# Minibinder against a cyclic nucleotide-binding domain-containing protein, one step at a time

The target is a cyclic nucleotide-binding domain-containing protein from the Bacteroidota/Chlorobiota group.

Target sequence: MENLKRALSFGGILGEGDIEEITADFTVHHLKPGQHFITPGEVSGQLAFVDEGVFRIYVTNDEQEEATRYFMRKNQFMMDIDCFYNHRPAESGVQAVTEARLLITQRDEWLRSSERIPKLFILTKTLTEMALINKIKDNDFLHFGTAKQRYLEFMKRYPDLALSVPQQYIASYLQITPQSLSRIRREAVNHHP

Starting binder sequence: MSYKKKLKILRKLSAKFSKKMKKVFKGDGDPKKMEKILKKFMEKAQRIIDRDEDDEEELEEEE

Here is the predicted structure of the unmutated complex.
């Protein structure tokens, strides 16, 4: 719970007593690679904090092809906005790609805490805005460059993800084939005579 | 859509959120009004991310 308490302490917006009350609503959940936090089509009223591990967020196109949109990792919060606020089926899947540990609370518990602690609405917005800025910046290189340039930039920005995430999901995220990624990785290793 | 356009849109949403939320805090402090303001921010912000994968022209029209 220490990572969650630290995350909730951002900006000094909440007091320690409030953080303790909010944290008490979270329970620990372990996931293996391949297990879902949110399955597409599911209606989930859950908010999760990633205590350890990596998740991918993916969608499926009309041809049943999966596209990895982005990754979520340690110290980030996850929810599906339509599920959480509108009780609608999830359009995206949220799946562990490593061993993972989530701290999870329910929609009703979070909303009751927000009503008791109105500054939690401010913290929620602040954390969401920070995550969005990072995602917008993180995806800028996907619109430019060759497959090799995109891979090299990914390696530079996210060496932790490059080491922990299976190559098939990295290829999906970079919008290249697994075969192209394998070739690019081999060329980088074999550059030395 | 360029990342600069997305950041501009997010900045506008953030300013609108802050203005509306300050009014509620100074007023009756109604948590239901606060929830509506946050929900609207979250929904519009999610559309910024989702459009990056679909169609840049649609994102420009919803400003």
């Amino acid at each position: 719970m220490e990572n969650l308490k630290r995350a909730l302490s951002f900006g000094g917006i909440l007091g320690e007593g409030d953080i303790e009350e909010i944290t008490a609503d979270f329970t620990v959940h372990h996931l293996k690679p391949g297990q879902h936090f949110i399955t597409p089509g599911e209606v989930s009223g859950q908010l999760a904090f990633v205590d350890e591990g990596v998740f991918r967020i993916y969608v499926t196109n009309d041809e049943q092809e999966e596209a990895t949109r982005y990754f979520m990792r340690k110290n980030q919060f996850m929810m599906d906005i339509d599920c959480f606020y509108n009780h609608r089926p999830a359009e995206s899947g949220v799946q562990a790609v490593t061993e993972a540990r989530l701290l999870i609370t329910q929609r009703d518990e979070w909303l009751r805490s927000s009503e008791r602690i109105p500054k939690l609405f401010i913290l929620t917005k602040t954390l969401t805005e920070m995550a969005l800025i990072n995602k917008i910046k993180d995806n800028d290189f996907l619109h430019f460059g060759t497959a090799k340039q995109r891979y090299l930039e990914f390696m530079k920005r996210y060496p932790d993800l490059a080491l922990s995430v299976p190559q098939q999901y990295i290829a999906s995220y970079l919008q290249i084939t697994p075969q192209s990624l394998s070739r690019i990785r081999r060329e980088a290793v074999n550059h030395h005579p | 859509m360029s990342y600069k356009k997305k950041l501009k849109i997010l900045r506008k949403l953030s300013a609108k959120f802050s203005k509306k939320m300050k009014k509620v805090f100074k007023g009756d402090g109604d948590p239901k009004k606060m929830e509506k303001i946050l929900k609207k921010f979250m929904e519009k912000a999610q559309r910024i991310i989702d459009r990056d994968e679909d169609d840049e022209e649609e994102l420009e029209e919803e400003e």

Structures and outcomes alike are computed, not measured: each effect below is an interface score from a structure prediction model, with no experiment behind it.

## 1. A45V

The substitution A45V, made on the starting design, is strongly disfavored by the calculation. A45 sits in the binder's second helix, where its small side chain only just reaches target L132. With valine there, the model no longer settles on a trustworthy arrangement of the two proteins, so no new contacts can be read. A likely reason is size: valine is bulkier than alanine, and this spot close to the target may have little room to spare. The starting design remains the running best.

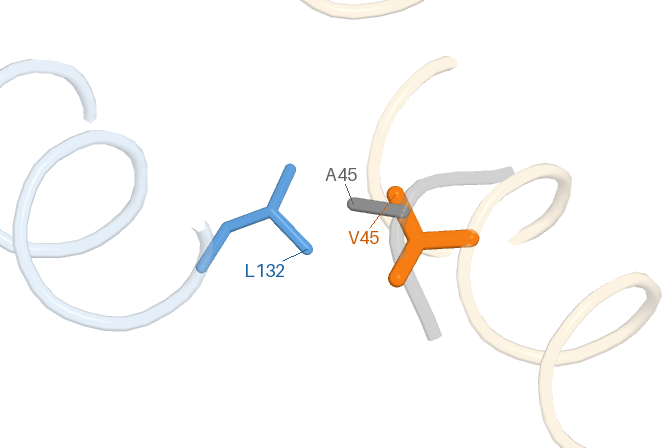
A45V in close-up, with the old side chain in gray, the new one in orange and target residue L132 in blue. Dashes in these pictures mark polar contacts in a single prediction; the text counts only contacts that most of the models share.

## 2. F41I

F41I ranks far worse than the running best. F41, also in the binder's second helix, lies against target K125. Isoleucine is still hydrophobic but has no aromatic ring, and the predicted complex loses its defined pose. The inference is that greasiness alone does not satisfy this position, and that a flat ring beside the lysine matters. The substitution is dropped.

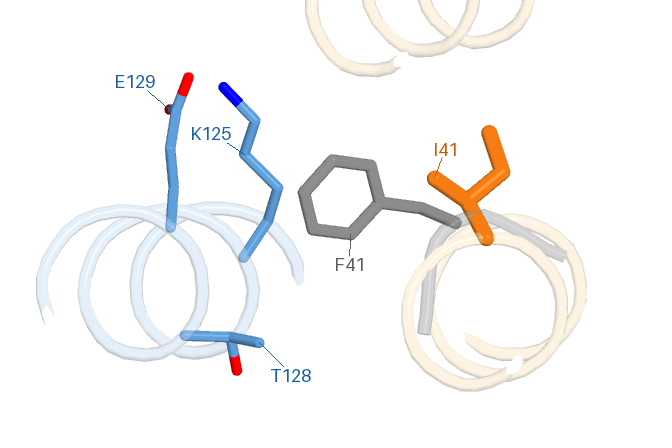
F41I beside target residues K125, T128 and E129, with the variant laid onto the earlier design's pose.

## 3. E35H and F41Y

With E35H and F41Y made together, the modelled interface improves greatly. Both residues are in the second helix. Binder E35 touches target L111 and F121 but sits near target E115, which carries the same negative charge. H35 keeps the first two contacts and adds a hydrogen bond to E115. Y41 stays against target K125, as F41 did, and gains a hydrogen bond to target E129. Elsewhere, binder I49 picks up target K135, while M21 loses I122.

Replacing a like-charge clash with polar pairing plausibly helps, but the two substitutions arrive together and the gain cannot be divided between them. Both are carried forward in the new running best.

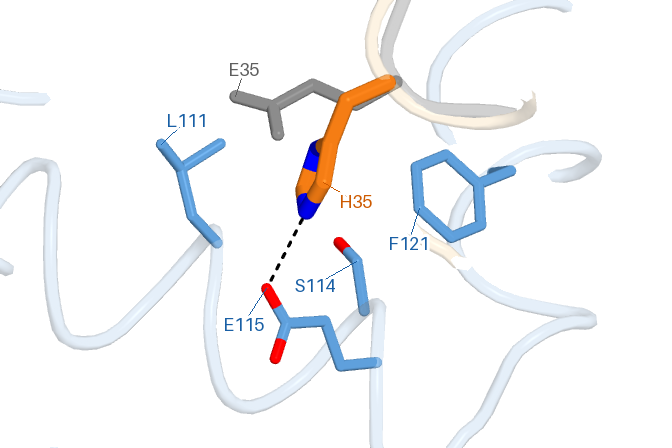
E35H in close-up, with target residues L111, S114, E115 and F121.

## 4. L10K, H35F and K39R

The combination of L10K, H35F and K39R is predicted to be highly damaging. In the running best, L10 in the first helix rests against target E129, L132 and I133. In the second helix, H35 contacts L111, E115 and F121, and K39 touches Y85 and hydrogen-bonds to N86. None of this can be traced in the variant, whose pose is not reliable. One probable cost is that a phenylalanine side chain cannot keep the hydrogen bond from position 35 to target E115. Still, three changes at once leave the blame unassigned, and the running best stands.

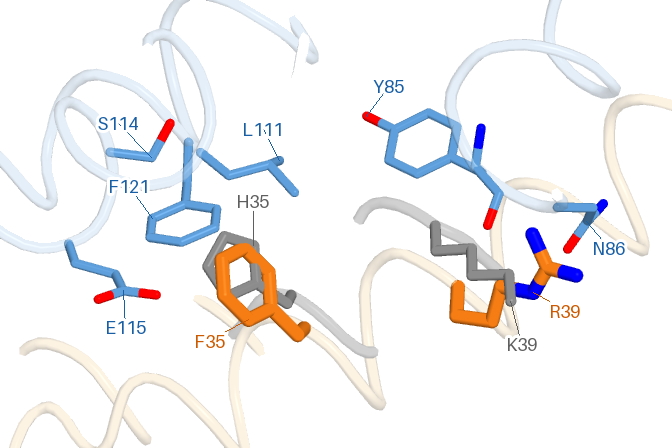
H35F and K39R near target residues Y85, N86, L111, S114, E115 and F121, with the variant laid onto the earlier design's pose.

## 5. P31D and M34L

Predicted affinity decreases sharply when P31D and M34L are introduced together. P31, near the start of the second helix, touches target E115; M34, one turn further on, contacts P118 and F121. The model gives no dependable placement for the pair. Aspartate brings a negative charge towards target E115, so repulsion is a reasonable suspicion. M34L is the milder swap, one hydrophobic side chain for another, but it was not tried alone. Neither change is kept.

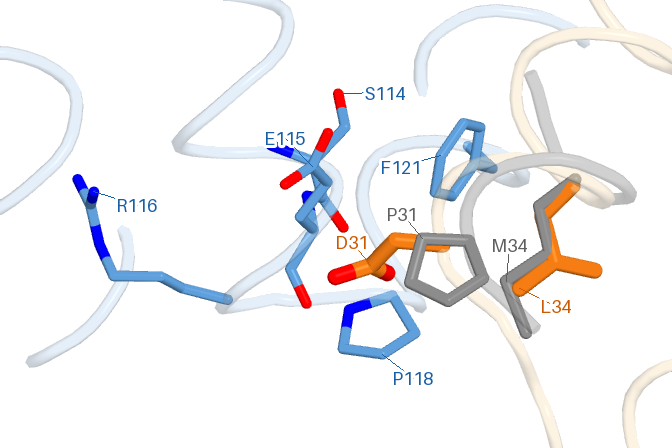
P31D and M34L with target residues S114, E115, R116, P118 and F121, with the variant laid onto the earlier design's pose.

## 6. L10W

L10W, a single substitution, ranks far worse. L10 lies in the first helix against target E129, L132 and I133. Tryptophan is also hydrophobic, yet the predicted complex becomes uncertain. Its much larger side chain probably asks for more space than this part of the interface offers. Since nothing else changes, the loss belongs to this substitution, and leucine stays in the running best.

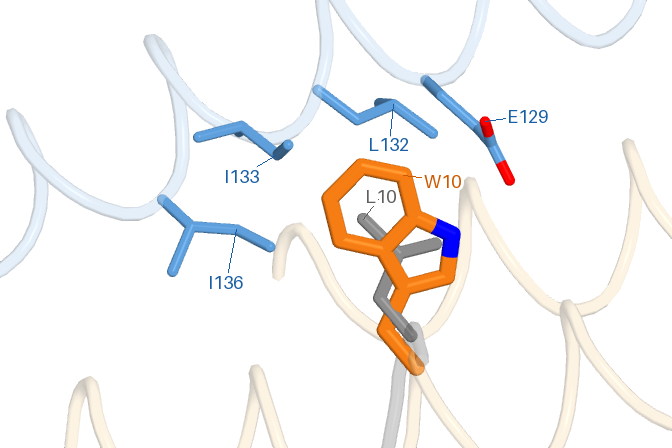
L10W in close-up, with target residues E129, L132, I133 and I136.

## 7. L10K and F17Y

L10K combined with F17Y is heavily disfavored by the calculation. Both positions are in the first helix: L10 meets target E129, L132 and I133, and F17 meets I122 and K125. No reliable pose survives. A charged lysine is a poor match for the hydrophobic L132 and I133, and the acidic E129 nearby does not appear to compensate. How much F17Y adds to the damage is unknown. The running best is unchanged.

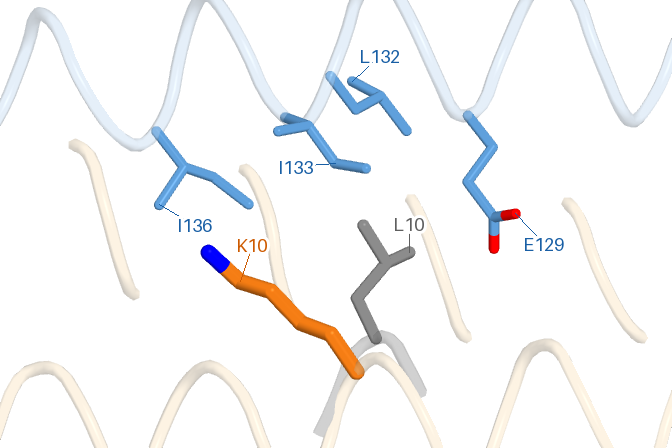
L10K near target residues E129, L132, I133 and I136, with the variant laid onto the earlier design's pose.

## 8. F17H

With F17H, the modelled interface deteriorates badly. Here the contacts can be compared directly: F17 touches both target I122 and target K125, while H17 keeps only K125. Histidine is smaller and more polar than phenylalanine, which probably makes it a weak partner for the hydrophobic I122. This was the only change, so the result points to position 17 itself, and F17 is retained.

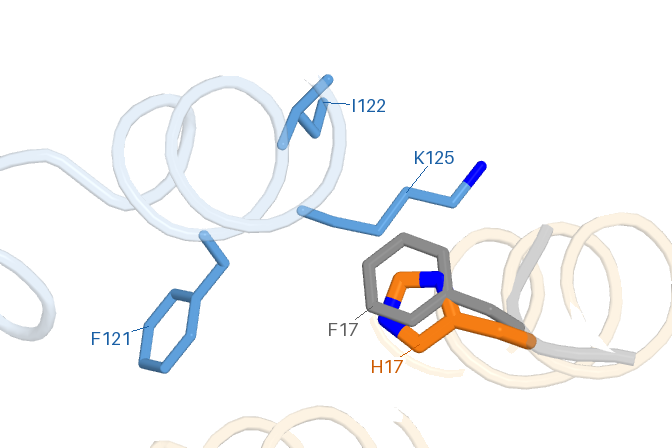
F17H in close-up, with target residues F121, I122 and K125.

## 9. L38Y

L38Y is predicted to be highly damaging, even though it gains contacts. L38, in the second helix, rests on target F121, T124 and K125. Y38 keeps all three, reaches Y85 as well and hydrogen-bonds to T124. Its neighbors pay for this: binder F17 loses I122, and binder M42 loses M79 and Y85. The larger side chain seems to win its own contacts by disturbing those around it. The running best keeps L38.

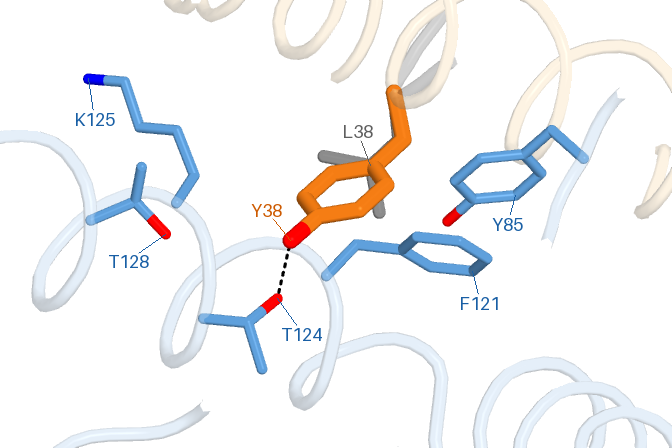
L38Y in close-up, with target residues Y85, F121, T124, K125 and T128.

## 10. L10I, A45D and Q46K

The set L10I, A45D and Q46K ranks worse, a plain loss rather than a collapse. In the first helix, I10 keeps target E129 but loses L132 and I133. In the second, D45 forms a salt bridge with target K125 while sitting near the like-charged E129. K46 keeps the I81 contact of Q46 and adds a salt bridge with D82.

Binder D50 also pairs with target K135. Against that, L7 loses I136, S14 loses its hydrogen bond to K125, and Y41 loses its contact with K125. The new charge pairs apparently do not repay the lost contacts, though no single substitution can be blamed. None is carried forward.

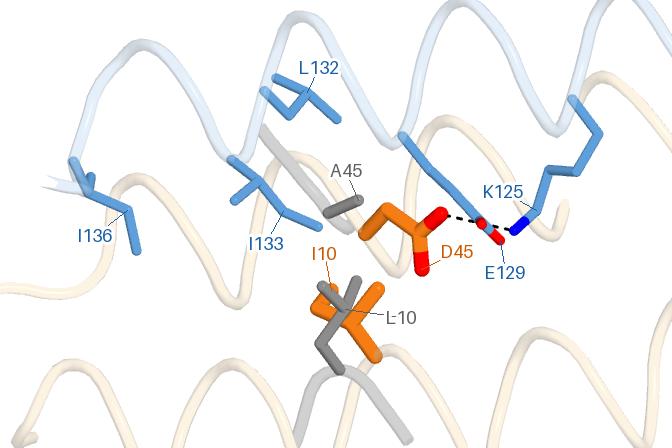
L10I and A45D in close-up, with target residues K125, E129, L132, I133 and I136.

## 11. Y41L

Y41L sends predicted affinity sharply down. Y41 lies against target K125 and hydrogen-bonds to target E129. Leucine has neither the ring nor the hydroxyl group, and the model loses confidence in the whole arrangement. Together with F41I, this suggests that a merely aliphatic side chain is not enough here. It does not show how much Y41 improves on F41, which was never tested separately. Y41 stays.

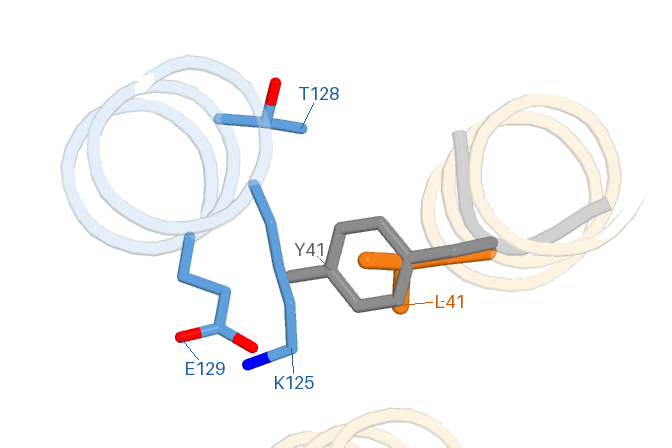
Y41L in close-up, with target residues K125, T128 and E129.

## 12. S14F and K39R

S14F and K39R together rank far worse than the running best. S14, in the first helix, hydrogen-bonds to target K125 and E129; K39, in the second, touches Y85 and hydrogen-bonds to N86. The variant has no pose worth interpreting. Phenylalanine's side chain cannot form the hydrogen bonds that serine makes, which is a plausible part of the loss. The share due to K39R remains open, and both changes are discarded.

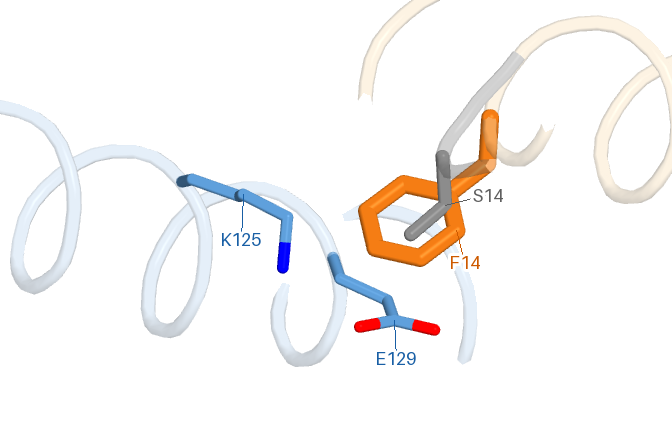
S14F in close-up, with target residues K125 and E129.

## 13. Y3S

Y3S is strongly favored by the calculation. Y3, near the start of the first helix, touches target I136, K137 and D140. S3 keeps I136, gives up K137 and hydrogen-bonds to D140; elsewhere, binder M42 loses M79. A small polar side chain may simply suit this spot beside an acidic residue better than a large ring. The contact changes are modest, however, and do not fully account for so large a gain. As a lone substitution it earns the credit, and S3 joins the running best.

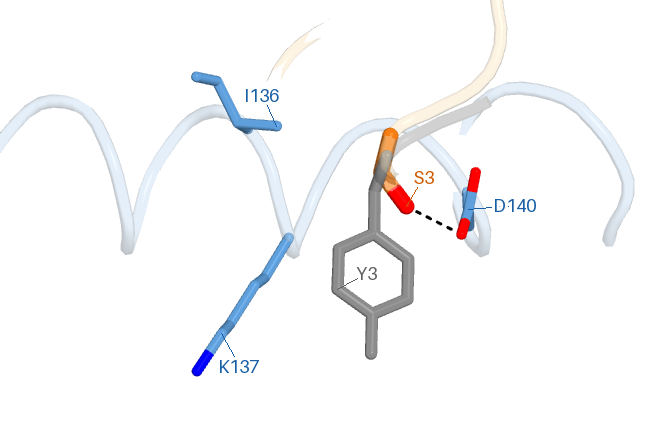
Y3S in close-up, with target residues I136, K137 and D140.

## 14. E63D

E63D is predicted to be tolerated, with essentially no change in rank. E63 is the binder's last residue, in a loop, and has no steady contact with the target either before or after. Aspartate also keeps the negative charge, so little should change. The running best keeps E63.

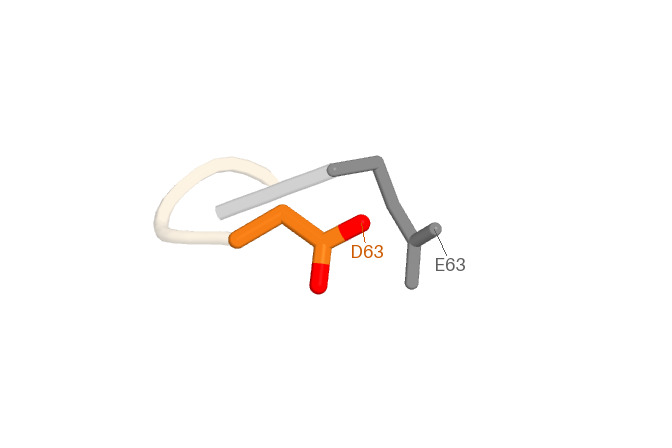
E63D in close-up, with no target residue close enough to be drawn.

## 15. K5E, S18N and A45G

K5E, S18N and A45G, taken together, are predicted to be advantageous, by a plain margin. None makes a strong contact of its own. Position 5 in the first helix has no steady target contact, position 18 in the same helix is only marginally near target K125, and position 45 in the second helix is only marginally near L132.

The visible differences lie elsewhere: binder Y41 gains target T128, M42 regains M79, and binder E43 ends up near the like-charged D82. These contacts do not reveal which substitution helps. All three are carried forward in the new running best.

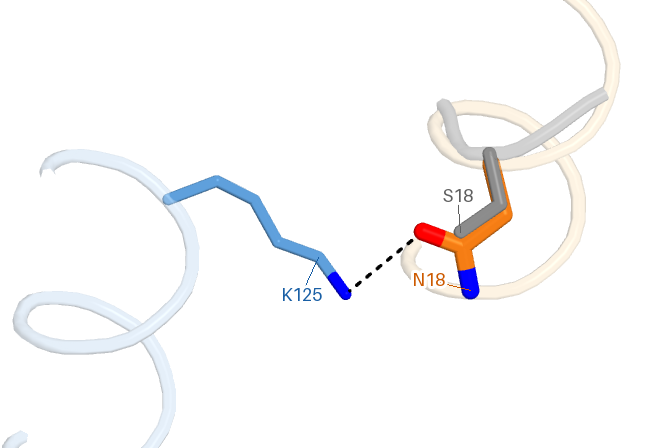
S18N in close-up, with target residue K125.

## 16. N18T, H35L and L38N

The modelled interface deteriorates severely with N18T, H35L and L38N. T18 gains a hydrogen bond to target K125. L35 keeps L111 and adds Y85, but loses F121 and E115, including the hydrogen bond. N38 hydrogen-bonds to the backbone of target F121 and still touches F121 and T124, but no longer K125. Among the neighbors, binder F17 loses K125 and E43 loses its hydrogen bond to N86.

Polar asparagine is probably a poor stand-in for leucine against the aromatic F121. The three effects cannot be separated, and the running best is unaltered.

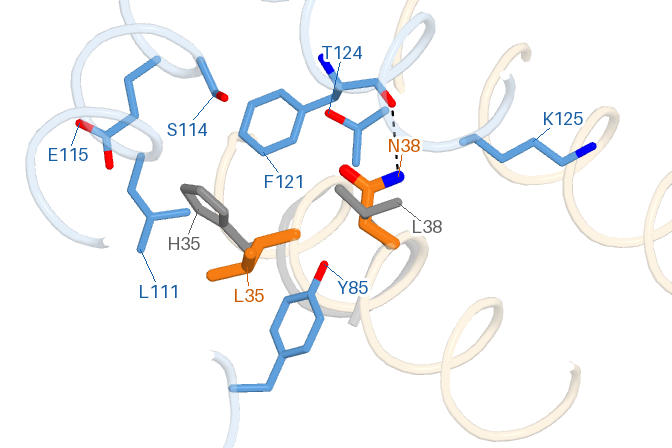
L38N and H35L in close-up, with target residues Y85, L111, S114, E115, F121, T124 and K125.

## 17. S14H and I49G

S14H with I49G is very strongly disfavored. S14 hydrogen-bonds to target K125 and E129 from the first helix, while I49, late in the second, covers target L132 and I136. The prediction no longer holds a firm pose. Glycine has no side chain with which to cover those two hydrophobic residues, a likely cost, but S14H may be equally responsible. Both are rejected.

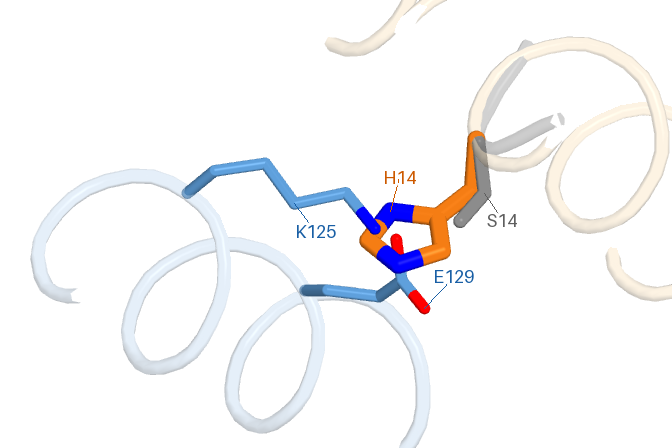
S14H near target residues K125 and E129, with the variant laid onto the earlier design's pose.

## 18. K39E and Y41R

Predicted affinity drops steeply with K39E and Y41R. K39 touches target Y85 and hydrogen-bonds to N86; Y41 contacts K125, T128 and E129, with a hydrogen bond to E129. No dependable pose remains. Arginine lacks an aromatic ring, and its loss fits what F41I and Y41L show at this position. The contribution of K39E cannot be isolated. The running best is kept as it was.

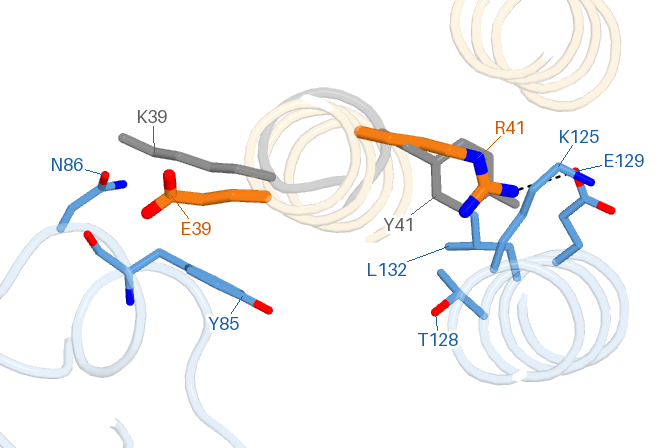
Y41R and K39E in close-up, with target residues Y85, N86, K125, T128, E129 and L132.

## The final design

The overall best is the design from step 15. It carries Y3S, K5E, S18N, E35H, F41Y and A45G, and ranks far better than the start.

Final binder sequence: MSSKEKLKILRKLSAKFNKKMKKVFKGDGDPKKMHKILKKYMEKGQRIIDRDEDDEEELEEEE

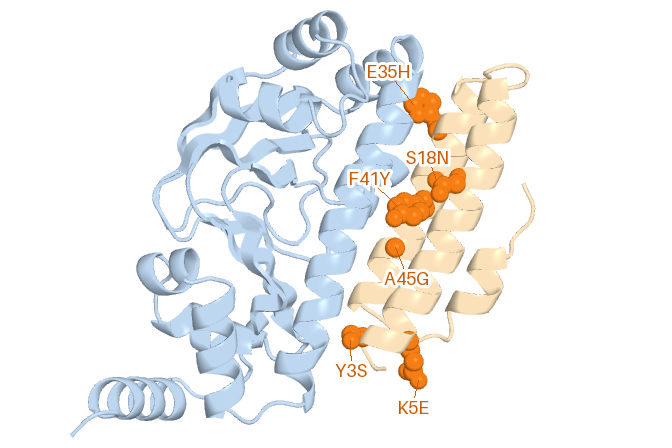
The whole final complex, with the target in pale blue, the binder in pale orange and the side chains that differ from the start as orange spheres.

## What this target wants from a binder

The predictions favor two helices that cover the target's hydrophobic residues and place polar groups beside its charged ones.

In the first helix, they favor leucine at position 10, facing L132: tryptophan fails alone, and lysine and isoleucine appear only in losing combinations. Position 17 wants phenylalanine against I122 and K125, since histidine fails alone. Position 3 favors a small polar serine near D140. Serine at 14 hydrogen-bonds to K125 and E129, and both sets that replace it lose, though it was never changed alone.

In the second helix, position 41 calls for an aromatic side chain beside K125; tyrosine also reaches E129, but its advantage over phenylalanine is unproven. Leucine suits position 38, against F121 and T124. Histidine at 35 pairs with E115 and belongs to a winning pair, so its own share is uncertain. Position 45 appears to need something small: valine fails alone, and glycine sits in a winning set.

What the predictions advise against is extra bulk at positions 10, 38 and 45, and aliphatic replacements at 41. More tentatively, because the evidence comes from combinations, they caution against negative charge near E115 and against trading hydrophobic contacts for new salt bridges.